# Reading mutations in a minibinder against YvoA

The target is the HTH-type transcriptional repressor YvoA from Bacillota: MFRIDVMSGVPVYEQIIKQMEKFILTGVLKGTEQVPSVRNLSVELSVNPNTIQKAYSDLDRRGIIFSVPGKGCFVSENAKGILSEAKRNQISDLEQMMYELILAGVGREEIINSLDKAIERKEHADSVGENYDKC

The starting binder has 87 residues: STEAELRSIRELLDSIESLLEEIEREPSSDLQDTVIMLVFLLHIAARRAEAQGEEGAELLARARELRKRAQKVYARLKEIEAEEAAQ

Modelled complex:
Amino acid sequence: MFRIDVMSGVPVYEQIIKQMEKFILTGVLKGTEQVPSVRNLSVELSVNPNTIQKAYSDLDRRGIIFSVPGKGCFVSENAKGILSEAKRNQISDLEQMMYELILAGVGREEIINSLDKAIERKEHADSVGENYDKC
Amino acid sequence: STEAELRSIRELLDSIESLLEEIEREPSSDLQDTVIMLVFLLHIAARRAEAQGEEGAELLARARELRKRAQKVYARLKEIEAEEAAQ
């Protein structure tokens, strides 16, 4: 379900953006949850706040987070919907890729099998396992 | 559910601690941004543990301790960067 990737060489603002999106899409972060303030992170690590602010500004501009004066930054109620719609817009790209595979001789069953594997991967990430108590 | 939330927080803290141990064993200045992200995640973990009240108290204390540890790792990586620049 959740894992931390080592992102050596990737700017902090990109790491924050990508990880926030992943947390929201997977449900680790829910709508209205508060995220750490730019100031608190900057002070704690003695880093320039502009580095962190860039990530938060991008997420705010996209409607993923919002600021409440005097209270901090929060995940938007519709953040998951916004991010899911952005992923859905990739469907036409997927259709084109599948078309090209078909022209190259990849069969329908091969493509469906790949989809089934993706579904299985999500289901294993969500599942508690089949653990019956037969009492 | 509270139990599912506590398990989720514990798994996050376990992953962070494992990665911190790897960085401590083999520190490199190019991992500074990774440690910043770990501190960000530790803030989230601490807030989620605090929201669980007394049942989250152990995880909250762990998150705070890991944050201190990550700050030390970050400071060490900055020292390594400074040493590399002086060479």

Every structure and binding outcome here is a computed estimate rather than a measurement.

The site combines the target's N-terminal loop (F2, I4), a largely nonpolar helix face (I16, M20, F23), a loop spanning V28 to P36, and a helix carrying L41, E44 and L45. Binder helix 2 lies across the middle, flanked by helices 1 and 3. Each round mutates the reference, meaning the best design so far.

## Round 1: L12A

Does the binder attach better after L12A?

Prediction: No, it attaches less well. L12 in binder helix 1 rests against target F2, while the alanine variant cannot be placed reliably. A methyl group is probably too short to cover that aromatic ring.

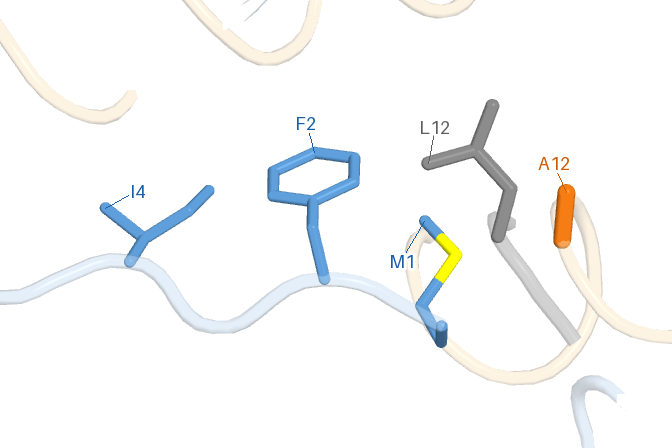
L12A beside target M1, F2 and I4, with the old side chain gray, the new one orange and target residues blue. Each close-up shows one of several predicted models, with close polar atoms joined by dashes; the text goes by what most predictions agree on, which may be fewer bonds.

## Round 2: E65R

Is it correct that E65R outperforms the reference?

Prediction: No, performance is about on par, and the reference stays. Neither glutamate nor arginine at this helix 3 position keeps contact with the target, which may explain why reversing the charge matters little.

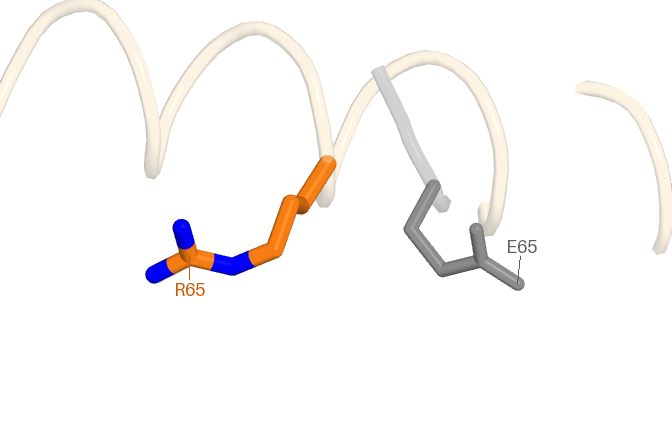
E65R, with no target residue near enough to draw.

## Round 3: L12P+M37R

Quick check on L12P+M37R: gain, loss, or wash?

Prediction: Loss. Binder L12 meets target F2, and M37 in helix 2 meets target Q15 and Q19. The variant has no dependable binding arrangement. Proline may disrupt helix 1 and arginine may bury a charge, but their effects cannot be separated.

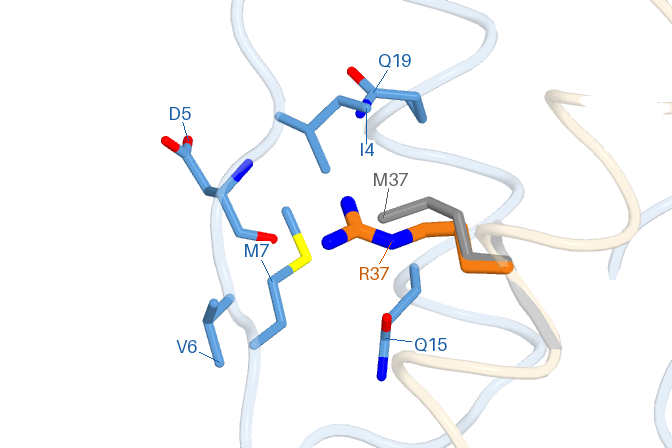
M37R overlaid on the reference pose, near target I4, Q15 and Q19.

## Round 4: H43M+I44M

True or false: H43M+I44M would outperform the reference.

Prediction: False, it would underperform. In helix 2, H43 touches target P36 and L41 and hydrogen-bonds to E44, while binder I44 touches target F23 and P36. The variant's placement is uncertain. Methionine cannot replace that hydrogen bond, though either mutation could be responsible.

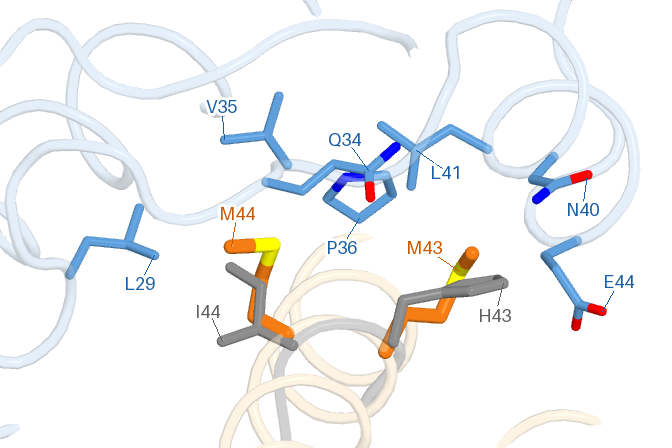
H43M+I44M near target L29, P36, L41 and E44.

## Round 5: Q71K+Y74W

Should Q71K+Y74W count as a gain-of-binding variant?

Prediction: No, it loses binding. In helix 3, Q71 hydrogen-bonds to target E44, and Y74 leans on target L45 and V47. No convincing complex emerges afterward. Lysine may miss glutamine's bonding geometry, or tryptophan may be too bulky.

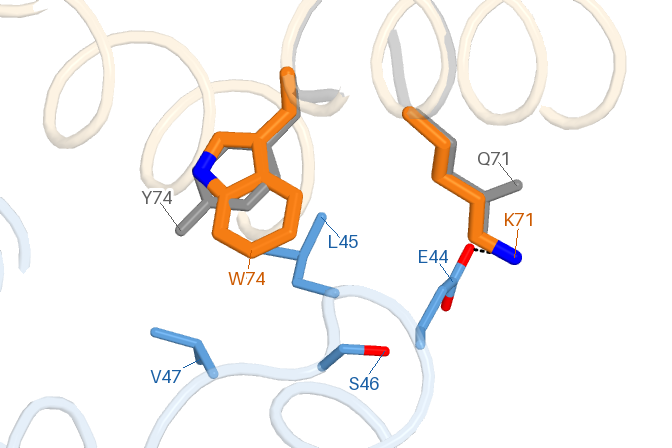
Q71K+Y74W beside target E44, L45, S46 and V47.

## Round 6: H43R+Q71K

Does H43R+Q71K make the binder attach better?

Prediction: No, it attaches less well. Both original residues hydrogen-bond to target E44, and the variant's contacts are unresolved. Positive charges beside a glutamate look attractive, but shape and reach may matter more here.

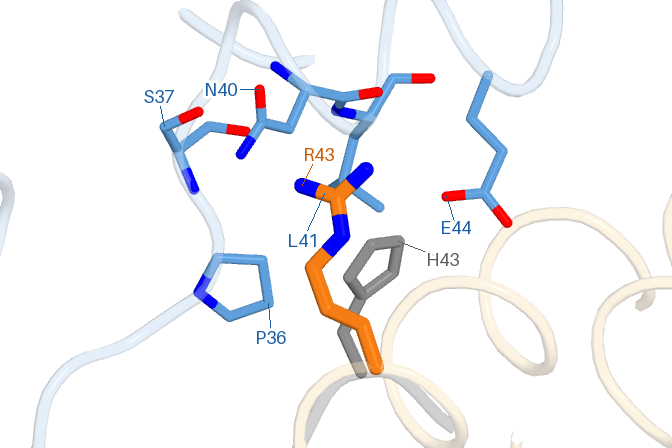
H43R overlaid on the reference pose, near target P36, L41 and E44.

## Round 7: M37N

Is it correct that M37N binds better than the reference?

Prediction: No, it underperforms. Binder M37 lies along target Q15 and Q19, whereas the asparagine variant finds no clear position. A short polar side chain probably cannot reproduce methionine's packing.

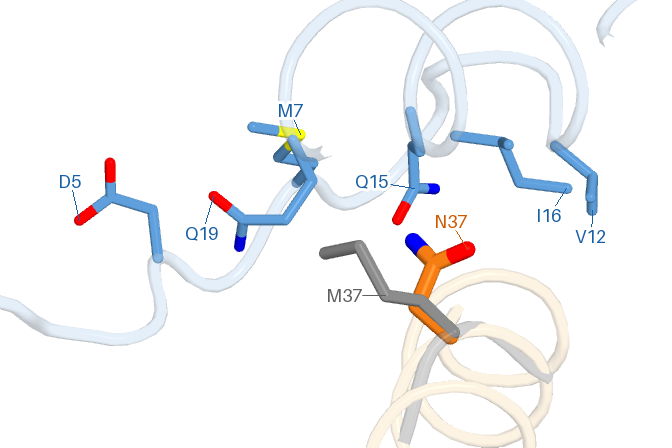
M37N overlaid on the reference pose, near target Q15, I16 and Q19.

## Round 8: L41Y

Is L41Y a gain, a loss, or a wash?

Prediction: Loss. Binder L41 in helix 2 nestles against target I4 and F23. With tyrosine, the docking becomes uncertain, suggesting that a larger ring with a hydroxyl fits this nonpolar space poorly.

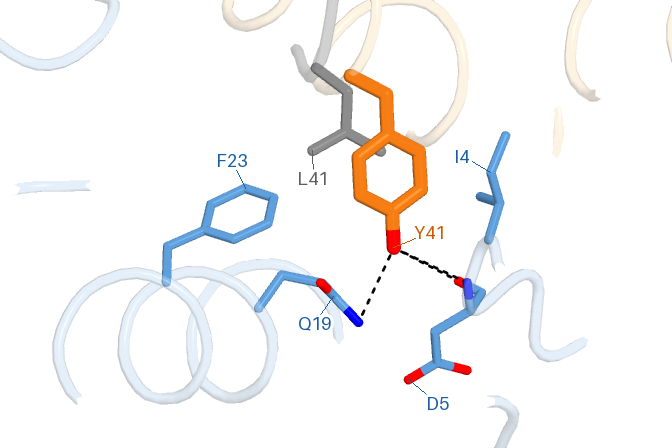
L41Y beside target I4, D5, Q19 and F23.

## Round 9: I44V+Y74F

True or false: I44V+Y74F would outperform the reference.

Prediction: True, by a large margin, and it becomes the reference. Binder position 44 trades target F23 and P36 for L29 and E33, while F74 keeps tyrosine's partners, target L45 and V47. Binder T34, M37 and F40 gain target I4, I16 and V35, respectively, as helix 1 loses some contact with target I4 and V6.

The smaller valine may let helix 2 settle better, and phenylalanine may suit its nonpolar partners by lacking a hydroxyl. Neither mutation can be credited alone.

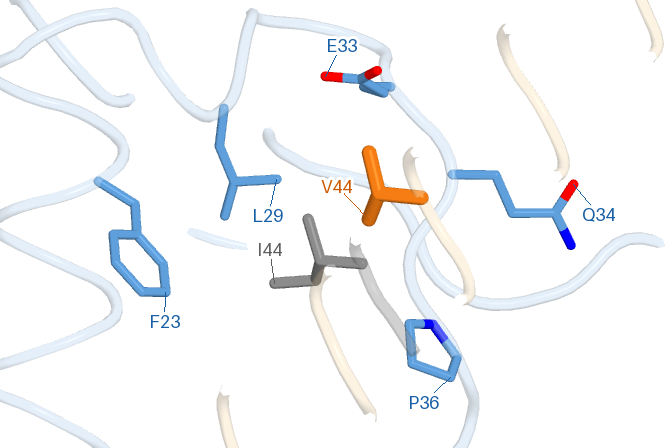
I44V among target F23, L29, E33, Q34 and P36.

## Round 10: M37Y

Should M37Y be considered a gain-of-binding variant?

Prediction: No, it loses binding heavily. Binder M37 now fits among target I16, Q19, M20 and F23, but the tyrosine variant cannot be docked with confidence. Taken with M37N, this suggests a need for a long, flexible, nonpolar side chain.

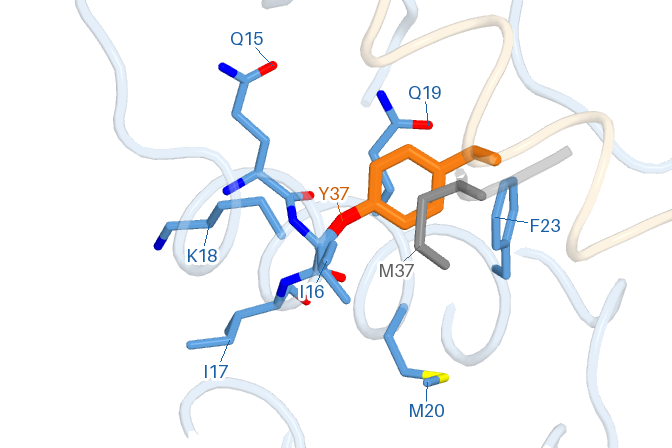
M37Y among target I16, Q19, M20 and F23.

## Round 11: R48I

Does the binder attach better after R48I?

Prediction: No, it attaches far less well. R48 in helix 2, although near positively charged target K30, hydrogen-bonds to the target's V28 backbone and forms a salt bridge with its E33. Isoleucine instead touches target F23 and V28, and the binder shifts. Binder I36 gains target I52, but T34, M37 and L41 lose target I4, Q19 and F23, respectively. The new packing apparently cannot replace a polar anchor.

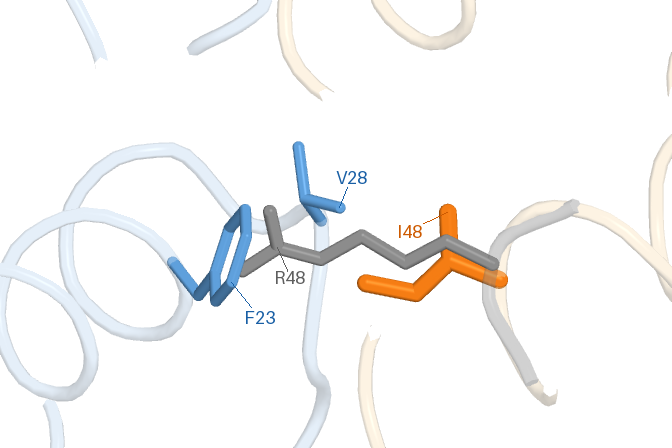
R48I near target F23 and V28, with the old binder overlaid on the new pose.

## Round 12: H43R

Is it correct that H43R outperforms the reference?

Prediction: No, it greatly underperforms. Binder H43 touches target P36 and hydrogen-bonds to E44, and arginine alone is enough to leave the complex ill-defined. Histidine's compact polar ring probably serves both partners in a way longer chains cannot.

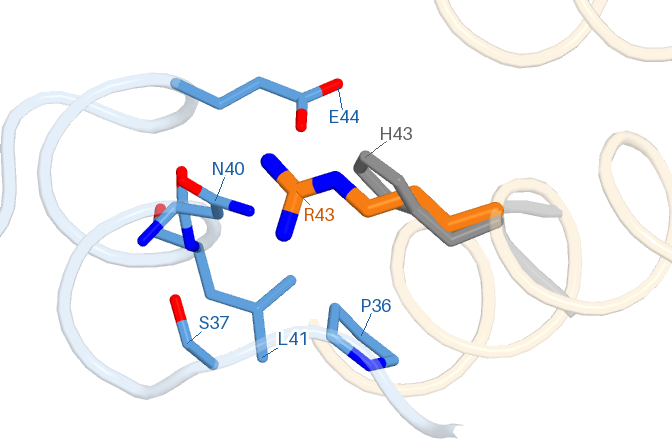
H43R overlaid on the reference pose, beside target P36, N40 and E44.

## Round 13: R47L

Quick check on R47L: gain, loss, or wash?

Prediction: A large loss. R47 in helix 2 lies against target Q34 and hydrogen-bonds to it. The variant has no trustworthy placement, plausibly because leucine lacks both the reach and the hydrogen-bond donors.

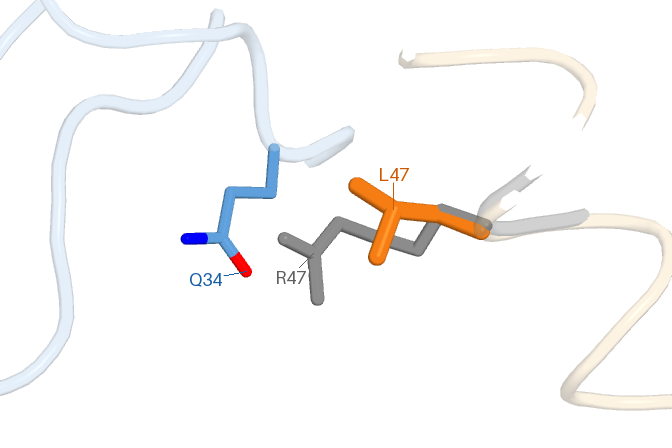
R47L overlaid on the reference pose, beside target Q34.

## Round 14: L31F

True or false: L31F would outperform the reference.

Prediction: False, the two would roughly tie, so leucine stays. L31 in helix 2 only grazes target V6, while phenylalanine makes fuller contact. Extra packing at this spot seems to add little.

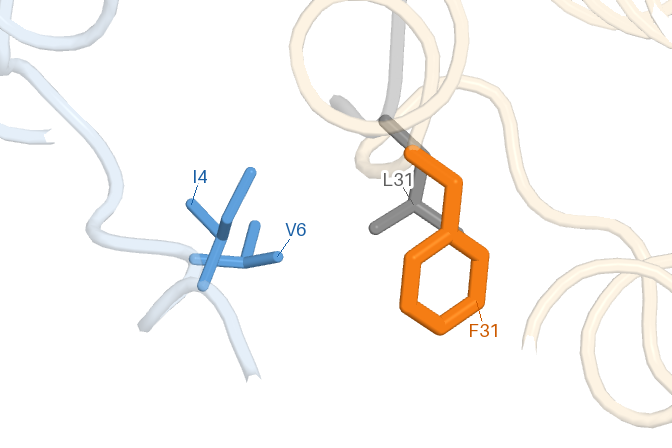
L31F beside target I4 and V6.

## Round 15: S8R

Should S8R count as a gain-of-binding variant?

Prediction: Yes, it gains binding and becomes the reference. S8 in helix 1 has no lasting target contact, and arginine sits near target K30, a like charge. These contacts do not explain the improvement.

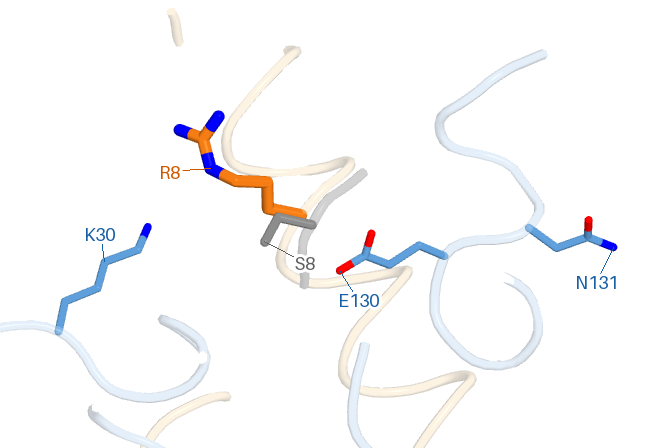
S8R with target K30, E130 and N131.

## Round 16: L19Q

Does L19Q make the binder attach better?

Prediction: Yes, it attaches better, and the mutation is kept. L19 in helix 1 touches target I4, whereas glutamine hydrogen-bonds to the backbone of target F2 and I4 and rests against R3. Binder S15 gains a hydrogen bond to the target's F2 backbone, E22 a salt bridge with target R3, and D33 contact with target V12. Binder L31, M37 and H43 lose packing against target V6, M20 and E44, respectively. The amide probably helps by satisfying exposed backbone groups in the loop, which leucine cannot do.

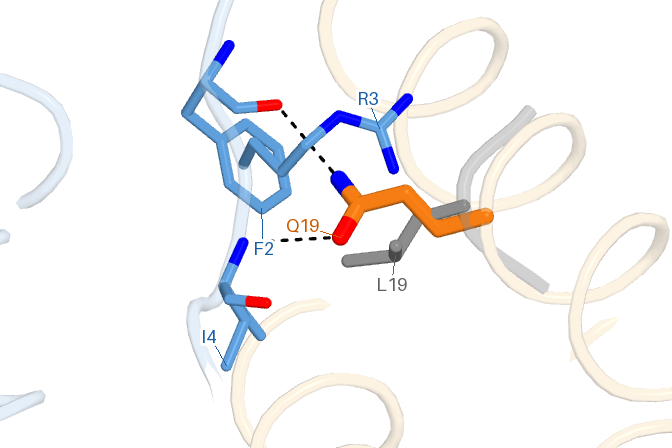
L19Q beside target F2, R3 and I4.

## What this target wants

The best design carries S8R+L19Q+I44V+Y74F and is predicted to bind far better than the start, with a confidently modelled interface: STEAELRRIRELLDSIESQLEEIEREPSSDLQDTVIMLVFLLHVAARRAEAQGEEGAELLARARELRKRAQKVFARLKEIEAEEAAQ

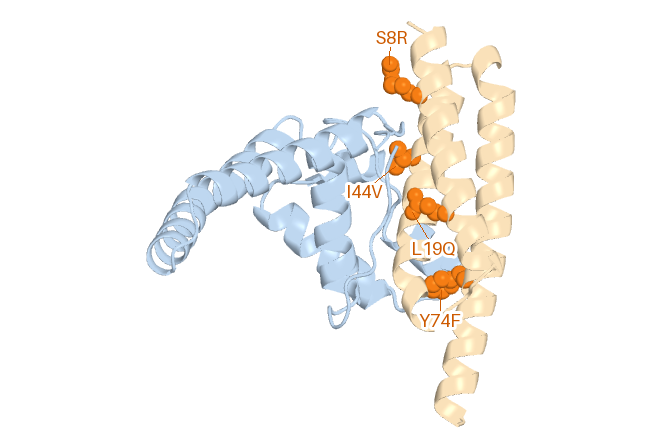
The final complex, with the target pale blue, the binder pale orange and side chains that differ from the start as orange spheres.

The predictions favor a closely fitted nonpolar center on binder helix 2: flexible M37 against target I16 and F23, and aliphatic L41 against target F2 and F23. Binder F40 also makes broad contact, though it is never varied. Small V44 beside target L29 and aromatic F74 beside target L45 and V47 are favored as a pair, and binder L12 supplies nonpolar bulk against target F2.

Around that center, they favor well-placed polar groups: binder Q19 for the target's N-terminal backbone, H43 for target E44, R47 for target Q34, and R48 for target E33 and the V28 backbone. Binder R67 and Q71 also engage target E44, though neither is tested alone, and R8 is favored for unclear reasons.

They disfavor tyrosine at binder positions 37 and 41, short replacements at 12 and 37, nonpolar substitutes for R47 or R48, and arginine in place of H43.